Designing a nanobody against a DUF4468 domain-containing protein

How does a binder grip a surface that is both oily and polar? This site on a DUF4468 domain-containing protein from Flavobacteriaceae mixes aromatic rings with acids and amides. Covering a ring is usually favorable, but burying a polar group costs energy unless something replaces its hydrogen bonds to water.

Target sequence: MSKKLILLFLLSCFCMTGQTNDNSKVETYTSRKGIYQIKYAPENWILTESTDWDVQFNDKYNLVNAYFIEYDYFISDKKLKSTIEDEYKEFGKIKNLKIYKKKINDLTVNYFECELDYKDFLYKYQGFIYNGKGGSIQMQYGAQAEAIEQNQNIIDELNNGISIIN

Starting nanobody: QVQLQESGGGLVQPGGSLRLSCAASGFTFSSSVMYWVRQAPEKGLEWVSTIQPDGDTTYYKDSVKGRFTVSRDNAKNTLYLQMNSLKPEDAAQYYCAAPGDRPYLGLWYRGQGTQVTVSS

Folding the sequences together gives this model.
């Protein structure tokens, strides 16, 4: 993952707590090339756009980070594995890396999961690469292990919000 | 260099109170989200509380809501956790934490922790 200049916004001071209903709000992010959209619940995810082409989501407690990247090129499984391994090498050796095919809506993606021990905490990462029209997209989640486990439902919801614009 | 140092832990009876402090340096504390997390023996890290830079926006794990109060003094670069009505399940090593340099990786800075023991 490249070190792009990312314009980060602090978590919003306004807090929309406790509201869950049948008509939950859904917001839509349209990818830079106009090929993909991400529908998300703003009660669960705060979106921060960069001055670059990347976008980041954080849960409202800022425990789980999600990162969406749109590439002009295709990414093979071999490139994905080496990219993941290289990303964390300054902090330690990742372990339990799994890469497998998974269906997310109408997309068949290369999904990955891995772990990292860093300064006495276990961190977990998961995400995917999809090679589609015009290049590829990548979604990636990272946090300490229990935060991932306790928030897997909103991670799954955000993944399922990703689709191709027809 | 980021440094976080927790203090204020100790032994307390069920129903008792403790106040934890976290002295911070090496980063712009007044602009940073801060966390309290805890870890009991043989258990994973558990999030306890989040406080925004403004000091007014706070969040709590449901099991501590109403009993714990997070606060900060940005002039003194200090984070606090007031713990009231302590229960045996609150016994843990408590850490303060801040987001790291690589927020997209989810890595945190954290201190050495301070031990809270609740005797029964």
């Amino acid at each position: 993952m490249s070190k792009k200049l990312i314009l980060l916004f602090l978590l919003s001071c306004f807090c929309m707590t406790g509201q869950t209903n049948d008509n939950s709000k859904v917001e839509t992010y349209t990818s830079r090339k106009g090929i993909y959209q991400i529908k998300y619940a703003p009660e669960n995810w705060i979106l921060t756009e960069s001055t670059d082409w990347d976008v980041q989501f954080n849960d409202k407690y800022n425990l789980v980070n999600a990162y969406f990247i749109e590439y002009d090129y295709f990414i093979s499984d071999k490139k994905l594995k080496s990219t993941i391994e290289d990303e964390y090498k300054e902090f330690g050796k990742i372990k339990n890396l799994k890469i497998y095919k998974k269906k997310i809506n109408d997309l068949t993606v290369n999904y990955f999961e891995c772990e990292l021990d860093y300064k006495d905490f276990l961190y977990k990462y998961q995400g995917f690469i999809y090679n589609g029209k015009g290049g590829s997209i990548q979604m990636q989640y990272g946090a300490q292990a229990e935060a991932i486990e306790q928030n897997q439902n909103i991670i799954d919801e955000l993944n399922n919000g990703i689709s191709i614009i027809n | 260099q980021v440094q976080l140092q927790e203090s204020g832990g100790g032994l307390v009876q069920p129903g008792g109170s403790l106040r934890l402090s976290c002295a911070a340096s090496g980063f712009t504390f007044s602009s940073s989200v801060m966390y309290w997390v805890r870890q009991a023996p043989e258990k994973g890290l558990e999030w306890v509380s989040t406080i925004q830079p403004d000091g007014d926006t706070t969040y709590y794990k449901d099991s501590v809501k109403g009993r714990f109060t997070v606060s900060r003094d940005n002039a003194k670069n200090t984070l606090y956790l007031q713990m009231n009505s302590l229960k045996p399940e609150d016994a843990a090593q408590y850490y303060c934490a801040a987001p790291g340099d690589r927020p997209y990786l989810g890595l945190w800075y954290r201190g050495q922790g301070t031990q809270v023991t609740v005797s029964s």

All structures and binding outcomes here are predictions, with no experimental measurements behind them. Numbering is sequential along each chain and follows no antibody scheme. Residues belong to the binder unless marked as the target's. Each mutant is built from, and compared with, the reference: the best design so far.

1. Q: Q52 in CDR2 has no lasting contact with the target. What does Q52E do? A: Predicted binding is reduced, and the edit is dropped. The mutant cannot be placed reliably on the target, so the contacts do not explain why an acid costs anything here.

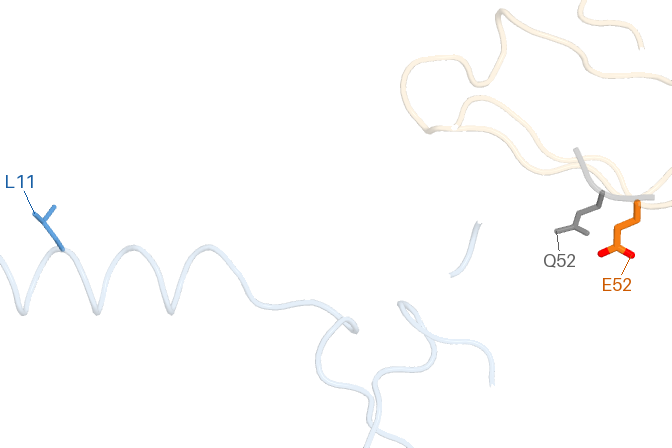
Q52E near target L11, with the old side chain gray, the new one orange and the target blue. The close-ups each come from a single predicted structure, whose polar contacts are dashed; only those that persist from model to model count as bonds in the text.

2. Q: L105 in CDR3 rests against target Y88, F91 and Y125, and its backbone hydrogen-bonds to the last of these. How does L105K fare? A: It is predicted to be harmful, so leucine stays. No dependable binding geometry emerges. Burying a charge among these rings probably costs too much in lost hydration.

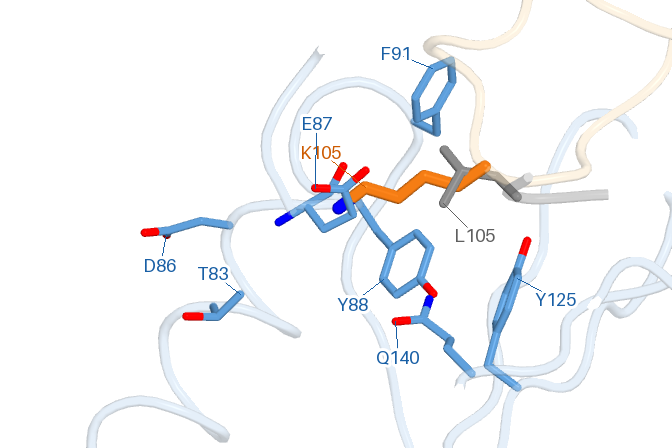
L105K overlaid near target E87, Y88, F91 and Y125.

3. Q: Y59 in CDR2 lies against target Y61. What follows from Y59R? A: This mutant is expected to be a weaker binder and is set aside. Its placement is uncertain, but a flexible, charged arginine may be a poor substitute for ring-to-ring packing.

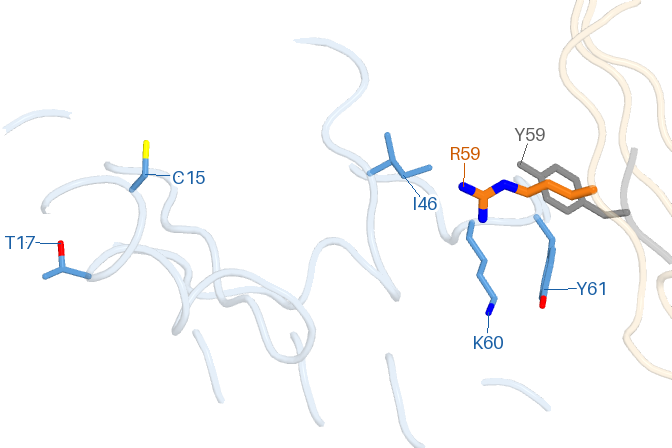
Y59R with target I46, K60 and Y61.

4. Q: T57 in CDR2 has no consistent partner on the target. What about T57F? A: Predicted binding is essentially unchanged, and the reference stands. Phenylalanine finds no partner either, which suggests that this position lies outside the working interface.

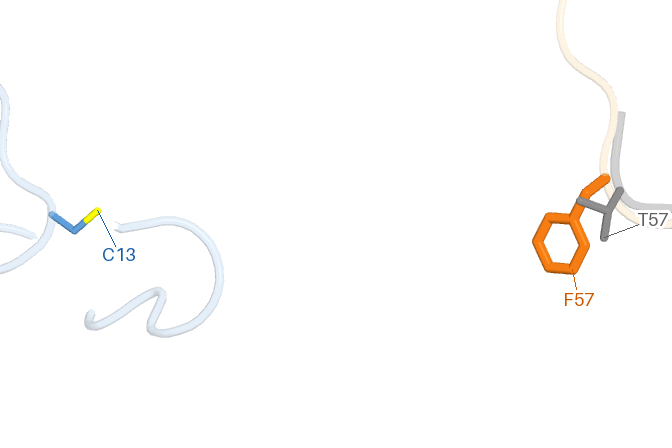
T57F with target C13.

5. Q: L105 sits among the target's rings, while W108 in CDR3 touches target L63 and Q144 and bonds through its backbone to target Y123. What happens with L105I plus W108Y? A: The pair is predicted to weaken binding and is not kept. The modelled complex is unreliable. Isoleucine's different branching or tyrosine's smaller ring could spoil the fit, but their effects cannot be separated.

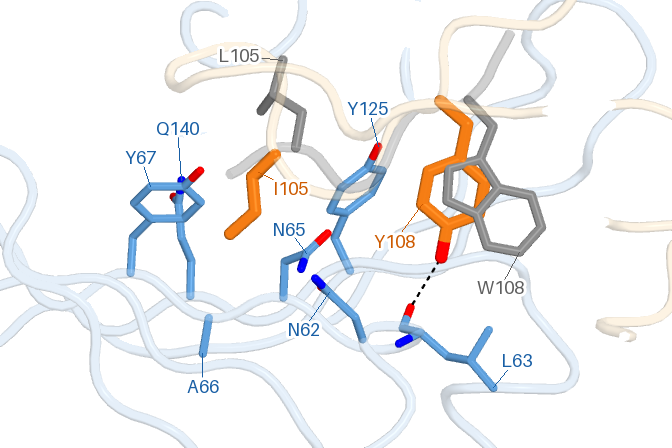
L105I and W108Y with target L63, N65, Y67 and Y125.

6. Q: Y35 in CDR1 touches target N62 and L63, hydrogen-bonding to that asparagine's side chain and backbone. What does Y35W do? A: Predicted binding is improved, and this mutant becomes the reference. Tryptophan keeps both packing partners and hydrogen-bonds instead to the backbone of target Y61. Its broader ring probably covers this loop better while still offering a hydrogen-bond donor.

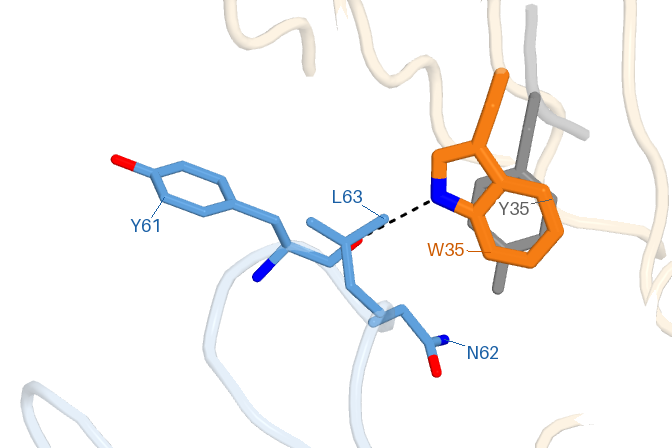
Y35W with target Y61, N62 and L63.

7. Q: T50 in CDR2 hydrogen-bonds to the backbone of target Y61. R102 in CDR3 forms a salt bridge with target E90 and leans on target F91. How do T50Y and R102T fare together? A: The mutant is inferior by the score, and neither edit is kept. It has no trustworthy pose. Crowding at position 50 and loss of the charge pair are both plausible causes.

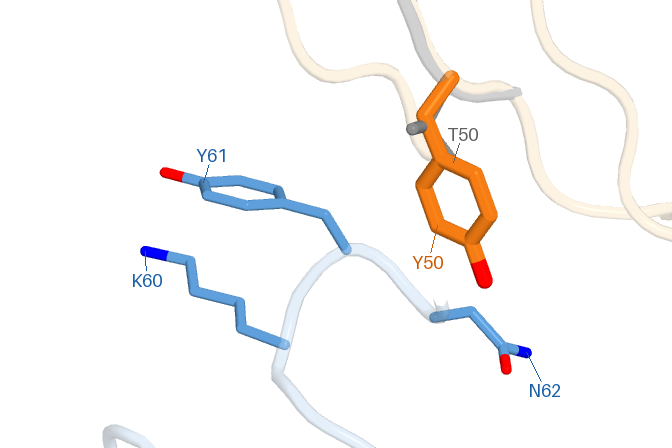
T50Y overlaid near target K60, Y61 and N62.

8. Q: L105 touches target Y88, F91 and Y125, and its CDR3 neighbor L107 touches target F91, Y118 and Y123. What comes of L105W with L107F? A: The pair is predicted to strengthen binding, and both edits join the reference. W105 packs against target Y88 and F91, keeps the backbone bond to target Y125, and adds a hydrogen bond to the backbone of target E87. F107 retains leucine's partners and reaches target L116. Nearby, the P103 backbone gains a bond to target Y67, and Y104 engages target Q140. Larger rings seem to fill this aromatic patch better, though neither edit can be credited alone.

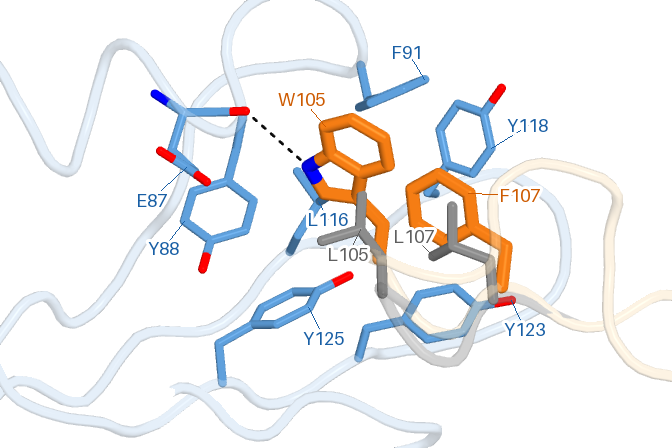
L105W and L107F with target E87, Y88, F91, L116, Y118, Y123 and Y125.

9. Q: R102 meets target E90 and F91, and the backbone of P103 bonds to target Y67. What do R102S and P103L do to this stretch of CDR3? A: Predicted binding is greatly reduced, so the reference holds. The binder shifts, S102 has no stable partner, L103 meets target F9, and Y104 loses its hydrogen bond to target E87. Losing the salt bridge, proline's rigidity or both may unseat the loop.

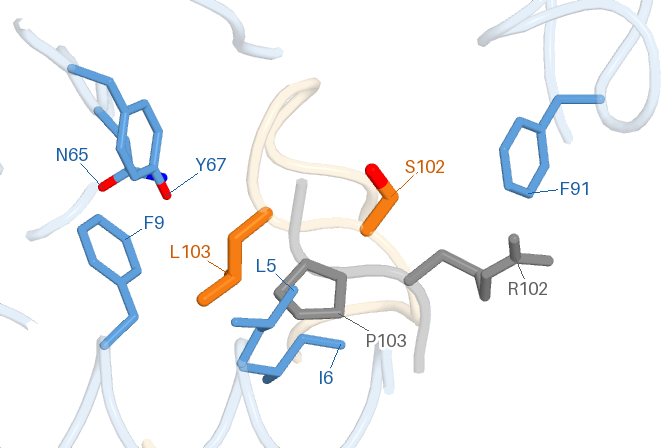
R102S and P103L overlaid near target F9, N65, Y67 and F91.

10. Q: Y104 in CDR3 lies against target W53, Y67, E87 and Q140, and hydrogen-bonds to target E87, Q138 and Q140. What is the effect of Y104P? A: It is predicted to be very harmful and is discarded. In an altered pose, proline sits against target Y88, F91, L116 and Y118, W105 moves to target D52 and W53, and R102 loses its salt bridge. Proline has no hydroxyl and restricts the backbone, so it probably cannot anchor the loop as tyrosine does.

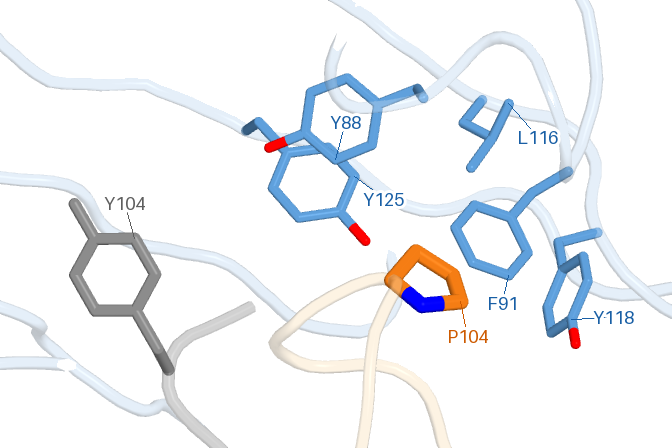
Y104P overlaid near target Y88, F91, L116 and Y118.

11. Q: W105 engages target E87, Y88, F91 and Y125, while G106 only brushes target Y123, G142, A143 and Q144. How does W105F with G106E compare? A: The mutant is expected to be a much weaker binder and goes no further. The binder repositions, with F105 merely grazing target N65, E106 pressing against target Y125 and G142, and Y104 leaving target Y67. Phenylalanine lacks tryptophan's donor, and glutamate may not fit where glycine does. Either could be responsible.

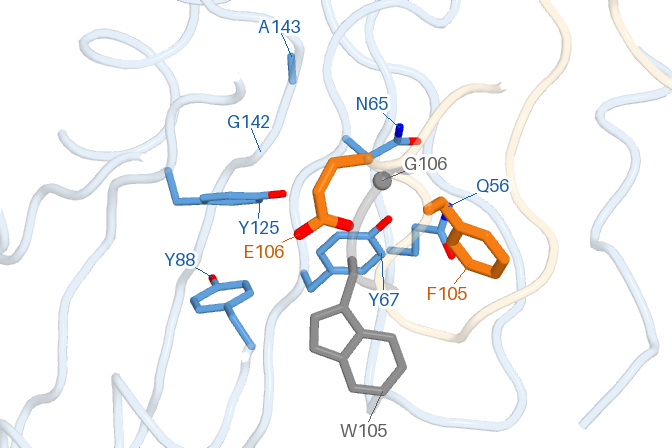
W105F and G106E overlaid near target N65, Y88, Y125 and G142.

12. Q: W35 holds the target loop from Y61 to L63, and W108 contacts target L63, F121, Y123, Q144 and A147. What if both become tyrosine, as W35Y and W108Y? A: The result is far inferior by the score, and both tryptophans stay. No credible complex is found. Reversing the edit of mutant 6 likely contributes. W108Y is suspect too, having also appeared in mutant 5, but neither mutant isolates it.

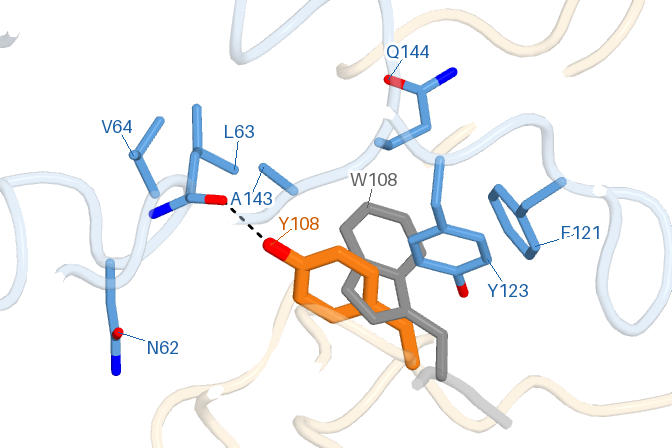
W108Y with target L63, F121, Y123 and Q144.

13. Q: Y59 now rests on target K60 and Y61, and P103 bonds through its backbone to target Y67. What happens with Y59R plus P103V? A: These edits are predicted to weaken binding sharply and are dropped. The binder moves, letting R59 touch target Y61 and L63 and hydrogen-bond to target N151. However, V103 only skims target N65 and Y67, and W35 loses its bond to target Y61. Y59R is unfavorable alone in mutant 3, and loosening the CDR3 backbone may add to the cost.

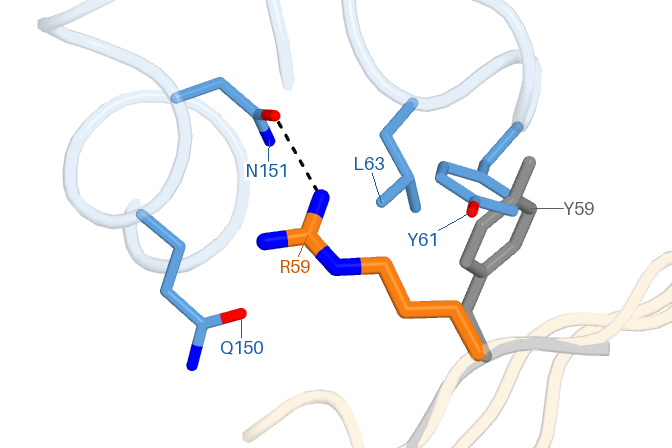
Y59R overlaid near target Y61, L63, Q150 and N151.

14. Q: In the current reference, Q52 hydrogen-bonds to target N62. What does Q52Y do? A: The edit is predicted to be helpful and enters the reference. Tyrosine lies against target K60 and hydrogen-bonds to its backbone. A neutral ring can probably cover lysine's hydrocarbon stem better than glutamine or the glutamate of mutant 1.

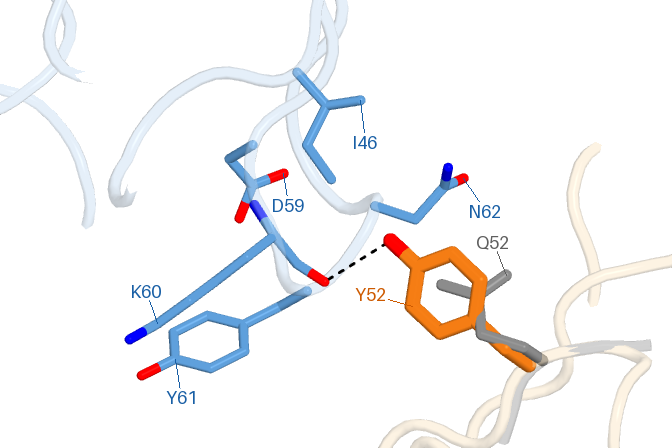
Q52Y with target D59, K60, Y61 and N62.

15. Q: G100 in CDR3 makes no persistent contact, while Y104 touches target W53 and Y67 and bonds to target E87, Q138 and Q140. What comes of G100E with Y104P? A: Predicted binding is reduced, leaving the reference in place. E100 forms a salt bridge with target K119, and P104 touches target E87, Y88 and F91. Meanwhile, R102 loses its salt bridge, and P103 and W105 lose their bonds to target Y67 and E87, respectively. The new charge pair apparently cannot repay the disruption, which resembles that of Y104P alone.

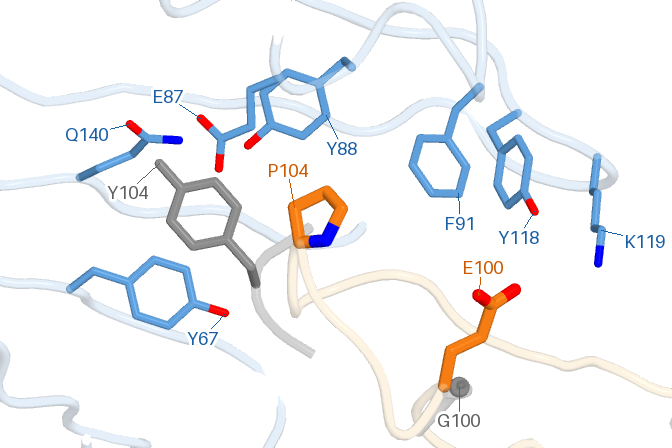
G100E and Y104P with target E87, Y88, F91 and K119.

The best design overall is mutant 14, which carries Y35W, Q52Y, L105W and L107F. Its predicted binding is greatly improved over the start, and its interface is modelled with confidence.

Final sequence: QVQLQESGGGLVQPGGSLRLSCAASGFTFSSSVMWWVRQAPEKGLEWVSTIYPDGDTTYYKDSVKGRFTVSRDNAKNTLYLQMNSLKPEDAAQYYCAAPGDRPYWGFWYRGQGTQVTVSS

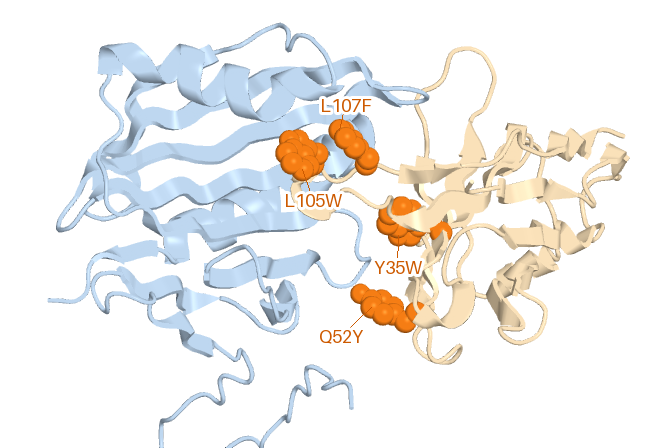
The final complex, with the target pale blue, the binder pale orange and side chains that differ from the start as orange spheres.

So what does this target want? The predictions favor large aromatic side chains, especially those that also hydrogen-bond. In CDR3, they favor W105 and F107 together against the rings around target F91, with Y104 bonding to target E87, Q138 and Q140. Along the target loop from K60 to L63, they favor W35 and Y52, which combine packing with bonds to the target backbone, and the ring of Y59.

The case for a small polar T50, a positive R102 facing target E90, a rigid P103, a compact G106 and a broad W108 is less direct, because these change only in paired edits. Framework L45 and W47 add modelled packing, and R110 pairs with target D120, but none is tested. Position 57 appears to offer little.

The predictions argue against glutamate at 52, arginine at 59, lysine at 105 and proline at 104. More broadly, they disfavor gaining a new contact at the price of pulling CDR3 away from its existing partners.